Editing a minibinder against an Adhaeribacter DUF3140 protein

The target is a DUF3140 domain-containing protein from Adhaeribacter.

Target sequence: MLHLLKLSKTVVKTKDQIYAEFRDLVNMGSGELGKFLYSKESKLVDAEPQETDISPRKAGDRTIKILRKKRFELTKSNFEHMERVIAYLPKKIAERPEGDLAESIWRYSLMSWGHDPLKAPKIK

Starting binder sequence: MKKKSEEALFASARFRILRRILIYMRQAGANGPNSKKFYKLYRKRYDKLLKKYQGDQKKLKKKQ

All structures here are predicted, and each outcome comes from comparing modelled interfaces rather than from measurement.

Variant 1 changes binder phenylalanine 10 to glutamine and serine 35 to aspartate, and is predicted to be tolerated, with about the same affinity. Phe10 rests against target Ala20 and Arg23, which glutamine only grazes. Asp35 trades serine's hydrogen bonds to target Glu98 for a salt bridge and a backbone hydrogen bond with target Arg96, but puts its negative charge near Glu98. Gains and losses may cancel, and the starting design remains the parent sequence.

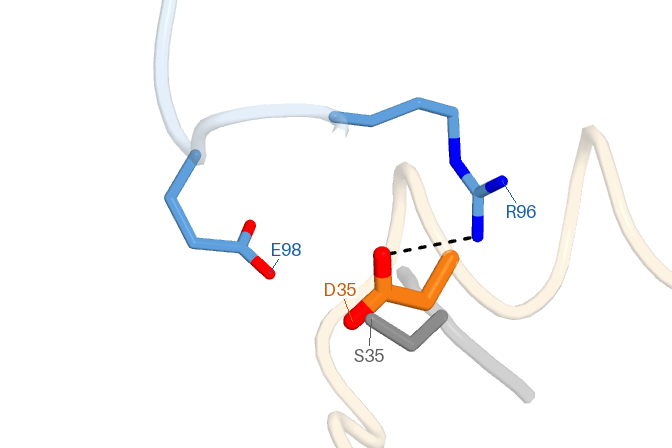
Serine 35 to aspartate, with the old side chain in gray, the new one in orange, and target Arg96 and Glu98 in blue. The close-ups each come from a single predicted structure, whose polar contacts are dashed; the text counts only contacts that most of the models share.

Variant 2 changes arginine 14 to histidine and arginine 16 to isoleucine, and predicted affinity is far lower. From the binder's first helix, Arg14 forms a salt bridge with target Asp24, and Arg16 forms another with target Glu21. The variant cannot be placed reliably on the target, plausibly because neither mostly neutral histidine nor nonpolar isoleucine complements these acids.

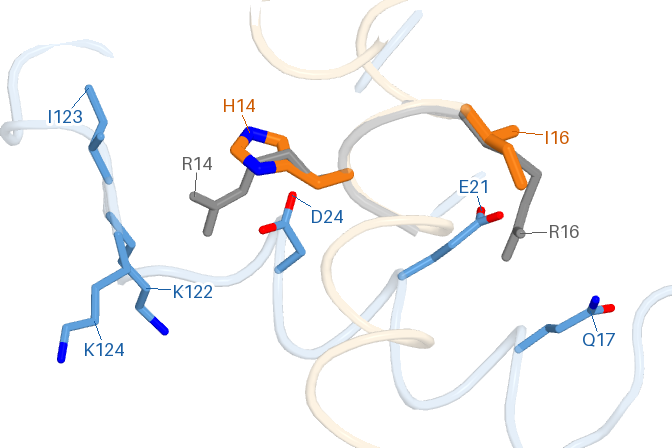
Arginine 14 to histidine and arginine 16 to isoleucine, overlaid on the parent's pose near target Glu21, Asp24 and Lys122.

Variant 3, phenylalanine 10 to isoleucine with tyrosine 24 to tryptophan, is predicted to be very damaging. Binder Tyr24 lies against target Pro90 and Lys91, whose ring and long carbon chain offer a good surface for an aromatic residue. No dependable binding arrangement emerges after the edits. Tryptophan may be too bulky here, although the branched isoleucine could also fit poorly beside target Ala20.

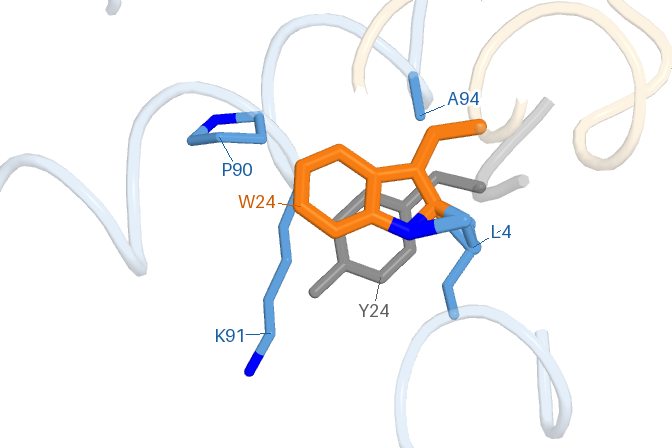
Tyrosine 24 to tryptophan, shown with target Pro90, Lys91 and Ala94.

Variant 4 converts phenylalanine 10 to leucine and alanine 13 to tyrosine, and predicted affinity drops sharply. The methyl group of binder Ala13 sits against Ala20 and Glu21 in a target helix. Closely packed helices often need a small residue where they meet, so tyrosine may force them apart, though the modelled complex is too uncertain to show this.

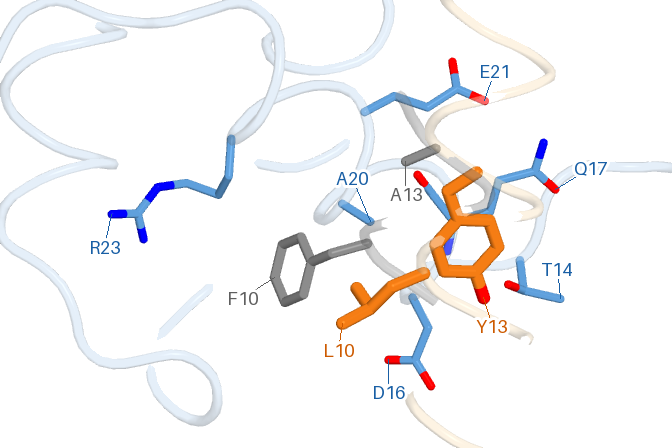
Alanine 13 to tyrosine and phenylalanine 10 to leucine, with target Ala20, Glu21 and Arg23.

Variant 5 combines arginine 14 to serine with phenylalanine 38 to glycine, a pair predicted to be very harmful. Besides pairing with target Asp24, Arg14 hydrogen bonds to the backbone of target Lys122. Phe38, in the binder's second helix, leans on target Ile93 and Arg96. The short replacements probably cannot reach these partners, but their positions are unresolved, and this pair alone cannot say which loss matters.

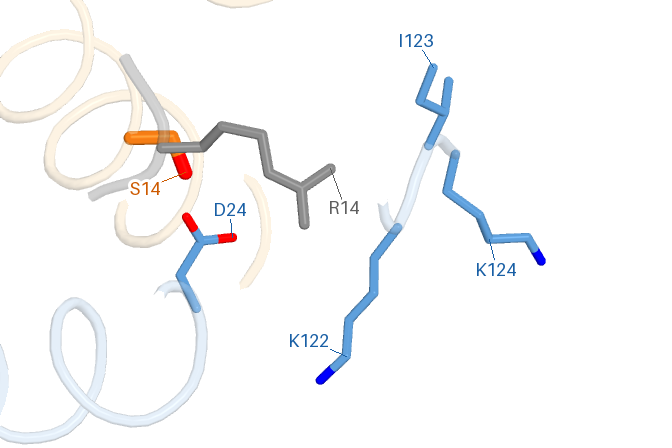
Arginine 14 to serine, superimposed on the parent's pose beside target Asp24 and Lys122.

Variant 6 changes leucine 9 to glutamine and tyrosine 24 to glutamine, giving much lower predicted affinity. Leu9 nestles against target Asp16, Gln17 and Ala20, while Tyr24 covers target Pro90 and Lys91 about four turns further along the binder helix. Flexible polar side chains may weaken both patches, which would explain why the binder finds no clear placement.

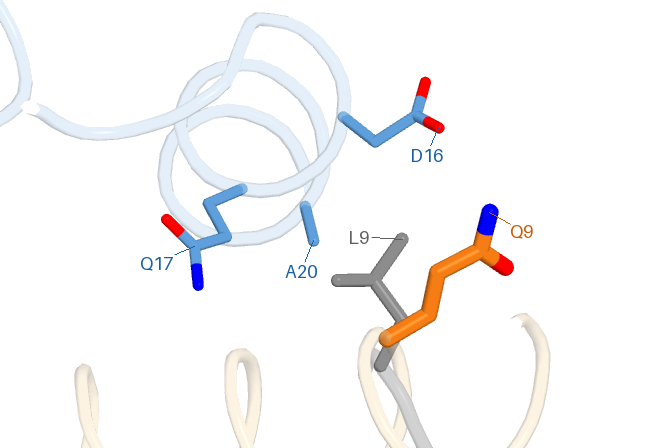
Leucine 9 to glutamine, laid onto the parent's pose with target Asp16, Gln17 and Ala20.

Variant 7, leucine 9 to glycine plus arginine 14 to serine, is predicted to be severely damaging. Glycine has no side chain to replace leucine against target Gln17 and Ala20, and serine has no charge to offer target Asp24. Glycine also tends to loosen helices. Any of these effects could underlie the lack of a convincing complex.

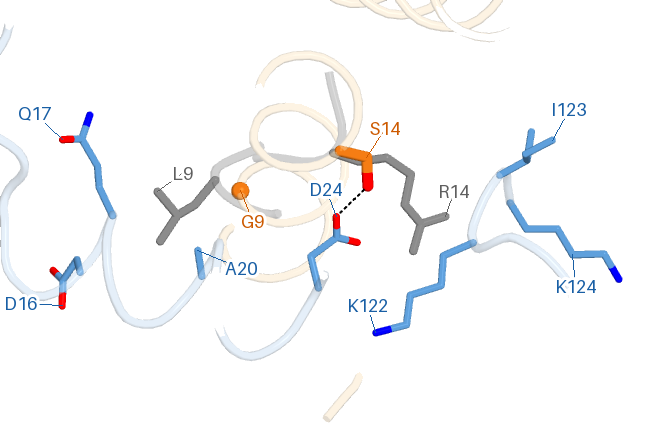
Leucine 9 to glycine and arginine 14 to serine, with target Gln17, Ala20 and Asp24.

Variant 8 pairs leucine 9 to glycine with phenylalanine 38 to leucine, and predicted affinity is again far lower. The binding geometry becomes uncertain even though the binder keeps its arginines. Leucine preserves a hydrophobic group at the position facing target Ile93 and Arg96, so losing Leu9 against target Asp16, Gln17 and Ala20 seems the likelier cause, although it is not isolated.

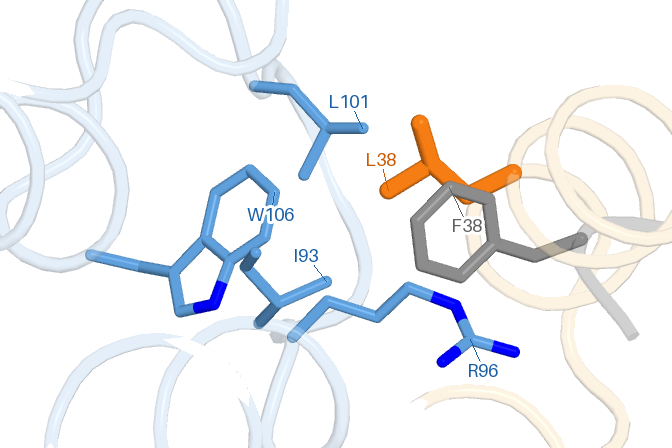
Phenylalanine 38 to leucine, shown with target Ile93, Arg96, Leu101 and Trp106.

Variant 9 changes arginine 14 to glycine and isoleucine 21 to methionine, and is predicted to be strongly harmful. Binder Ile21 meets a nonpolar patch formed by target Pro90 and Ile93. Methionine could suit such a surface, whereas glycine cannot maintain the salt bridge to target Asp24. That points toward position 14, but there is no trustworthy arrangement in which to check either edit.

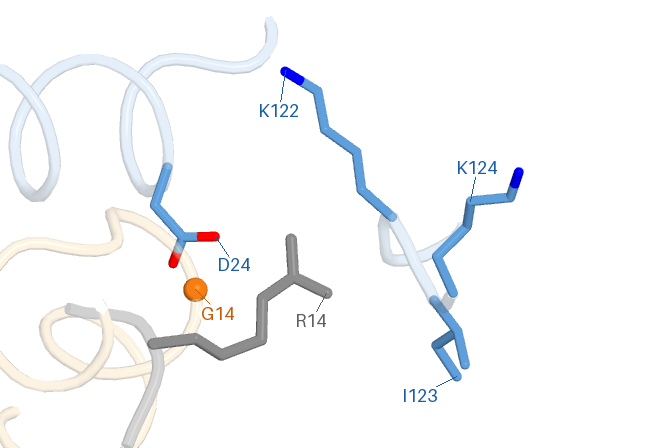
Arginine 14 to glycine, overlaid on the parent's pose near target Asp24 and Lys122.

Variant 10 joins leucine 9 to glutamine with alanine 13 to tyrosine, and predicted affinity falls steeply. Leu9 and Ala13 lie one turn apart on the binder and both touch target Ala20. Added polarity at one and added bulk at the other may spoil this close fit, leaving the binder's placement undefined.

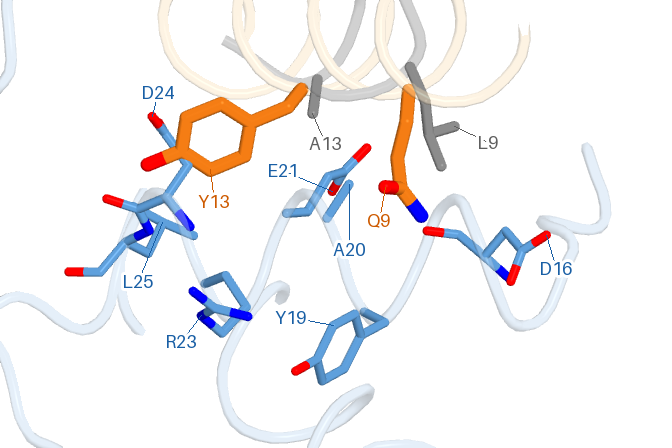
Alanine 13 to tyrosine and leucine 9 to glutamine, set on the parent's pose with target Asp16, Ala20 and Glu21.

Variant 11, proline 33 to leucine with tyrosine 42 to phenylalanine, is predicted to be highly damaging. Pro33, in the binder's loop, only brushes target Glu98, and binder Tyr42 has similarly faint contact with target Ile93. These contacts do not explain why no reliable complex results. Proline's rigidity or tyrosine's hydroxyl might help hold the binder's own shape.

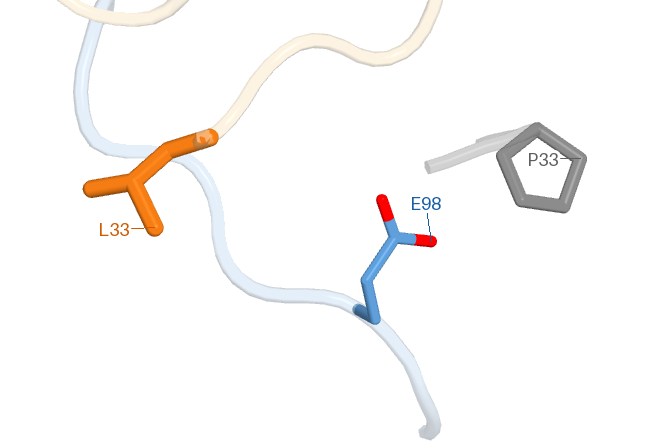
Proline 33 to leucine, superimposed on the parent's pose beside target Glu98.

Variant 12 changes isoleucine 21 to valine and tyrosine 24 to arginine, and predicted affinity is much lower. Both original residues press against target Pro90. The new contacts cannot be read with confidence, but valine offers less nonpolar surface, and arginine replaces a ring with a positive charge that target Lys91 may repel.

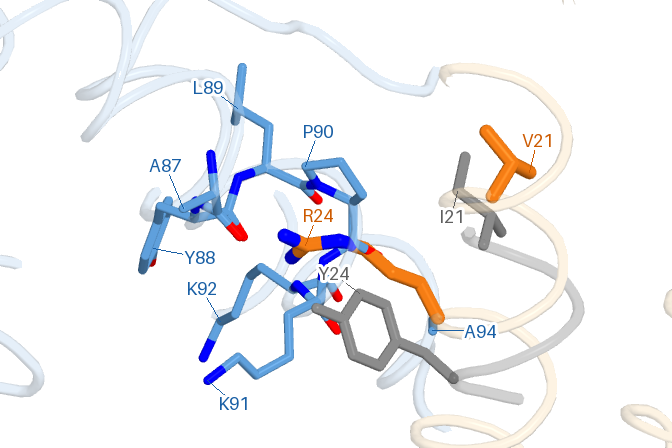
Isoleucine 21 to valine and tyrosine 24 to arginine, laid onto the parent's pose near target Pro90, Lys91 and Ala94.

Variant 13 converts arginine 14 to glutamate and arginine 16 to phenylalanine, which is predicted to be very harmful. Neither replacement can form the parent's salt bridges to target Asp24 and Glu21, and no settled binding mode appears. Glutamate may add repulsion by presenting one acid to another.

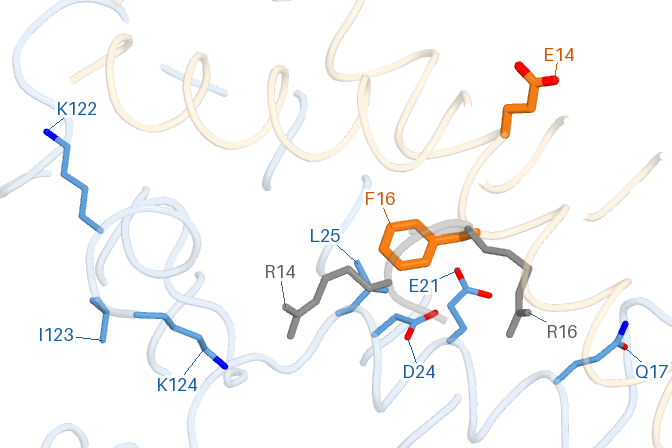
Arginine 14 to glutamate and arginine 16 to phenylalanine, with target Glu21, Asp24 and Lys122.

Variant 14 changes arginine 14 to glutamate and arginine 16 to tyrosine, also with far lower predicted affinity. Unlike phenylalanine, tyrosine could donate a hydrogen bond to target Glu21, yet the complex remains ill defined. A hydroxyl apparently cannot compensate for removing two positive charges and adding a negative one.

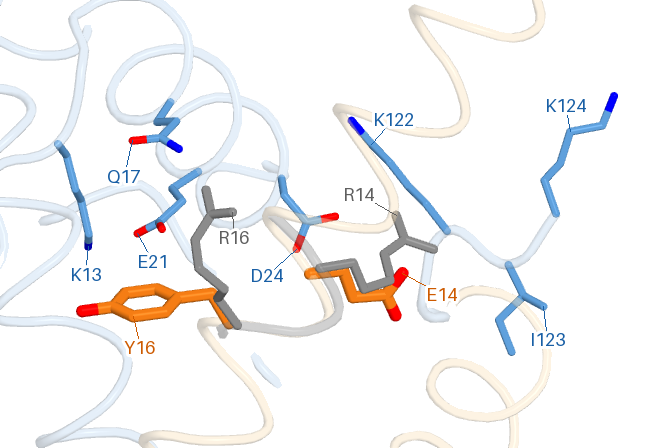
Arginine 14 to glutamate and arginine 16 to tyrosine, overlaid on the parent's pose with target Lys13, Glu21 and Asp24.

Variant 15, alanine 11 to leucine with lysine 40 to alanine, is predicted to be advantageous. Neither position makes lasting contact with the target before or after, and binder Phe38 loses its contact with target Ile93, so the interface does not explain the gain. Both new residues favor helices and may stabilize the binder's fold. The two edits are carried forward in the new parent sequence.

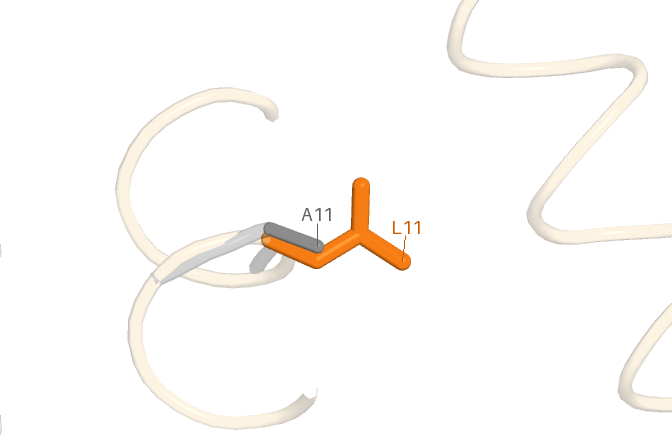
Alanine 11 to leucine, with no target residue near enough to be drawn.

Variant 16 changes arginine 16 to serine and tyrosine 24 to arginine, and predicted affinity is far below that of the new parent sequence. Serine gives up the charge that pairs with target Glu21, while arginine removes the ring lying on target Pro90 and Lys91. Either loss could account for the binder's uncertain placement.

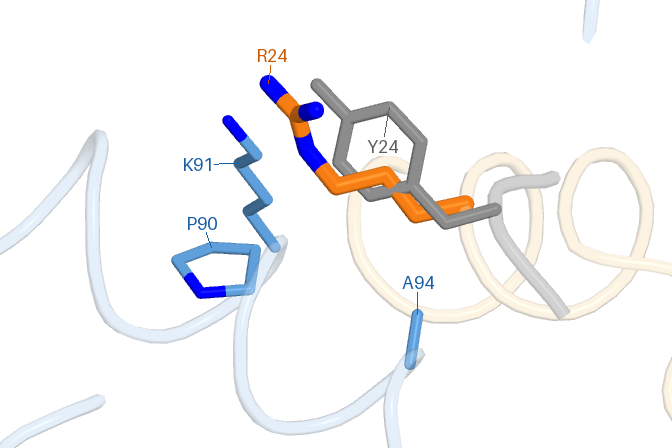
Tyrosine 24 to arginine, shown with target Pro90, Lys91 and Ala94.

Variant 17 combines arginine 14 to tyrosine with serine 35 to methionine and is predicted to be severely damaging. Tyrosine cannot form a salt bridge with target Asp24, methionine lacks serine's hydroxyl for target Glu98, and no credible arrangement emerges. Since position 35 accepts a change in variant 1, Arg14 is the more suspect loss, though methionine may contribute.

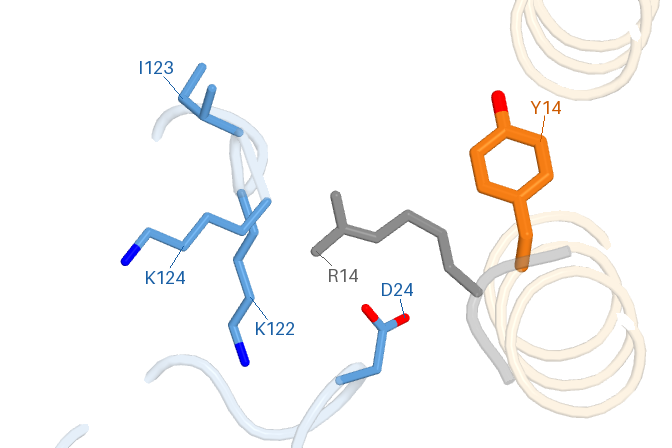
Arginine 14 to tyrosine, set on the parent's pose beside target Asp24 and Lys122.

Variant 18 changes asparagine 34 to glycine and phenylalanine 38 to glycine, and is predicted to be helpful. In the parent, Asn34 hydrogen bonds with target Pro97, Glu98 and Gly99, and Phe38 rests against target Arg96, Leu101 and Trp106. The glycines only skim the target loop around Arg96. The binder also shifts, losing Ile17's contact with target Asp24 and a hydrogen bond from Ser35 to target Glu98. These losses do not explain the gain, but removing bulk may let the helices settle better. This also suggests that the damage in variant 5 owes more to losing Arg14. Both edits are kept.

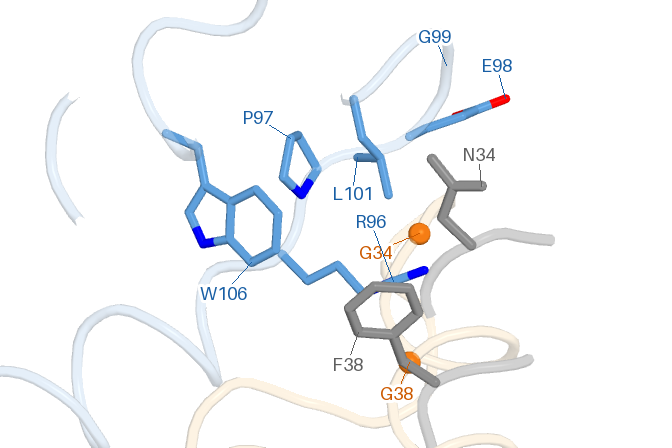
Asparagine 34 to glycine and phenylalanine 38 to glycine, with target Arg96, Glu98, Leu101 and Trp106.

The best design overall is variant 18, with far higher predicted affinity than the start and a confidently modelled interface. It carries alanine 11 to leucine, asparagine 34 to glycine, phenylalanine 38 to glycine and lysine 40 to alanine.

Final binder sequence: MKKKSEEALFLSARFRILRRILIYMRQAGANGPGSKKGYALYRKRYDKLLKKYQGDQKKLKKKQ

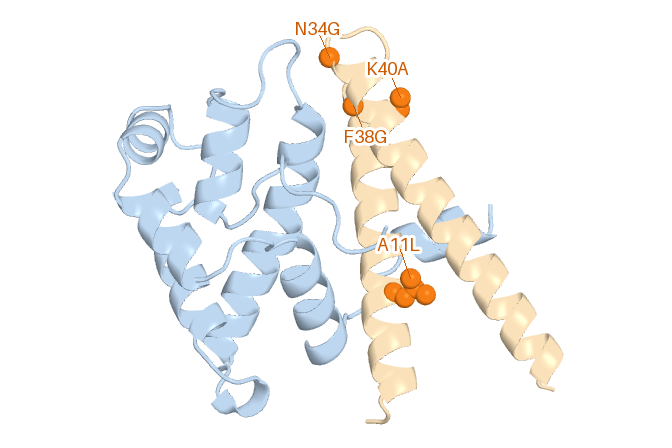
The whole final complex, with the target in pale blue, the binder in pale orange, and side chains that differ from the start as orange spheres.

For this target, the predictions favor a binder whose first helix carries the interface, with positive charge in the middle and snug packing on either side. Binder Arg14 pairs with target Asp24, and binder Arg16 and Arg20 pair with target Glu21. Around target Ala20, the binder appears to need hydrophobic Leu9 and small Ala13, while position 10 accepts glutamine in one pairing. Nonpolar Ile17, Ile21 and Met25 and aromatic Tyr24 cover target Leu25, Pro90, Lys91, Ile93 and Ala94. From the binder's second helix, Tyr42 meets target Ile93 and Arg45 meets target Pro121.

The predictions also favor glycines at binder positions 34 and 38 together, and Leu11 with Ala40 away from the interface. They disfavor removing the positive charge at 14 or 16, enlarging 13, replacing Leu9 or Tyr24, and changing Pro33 and Tyr42 together. Because every variant carries two edits, each single-position preference is an inference, best supported for Arg14, whose replacement always accompanies a large predicted loss.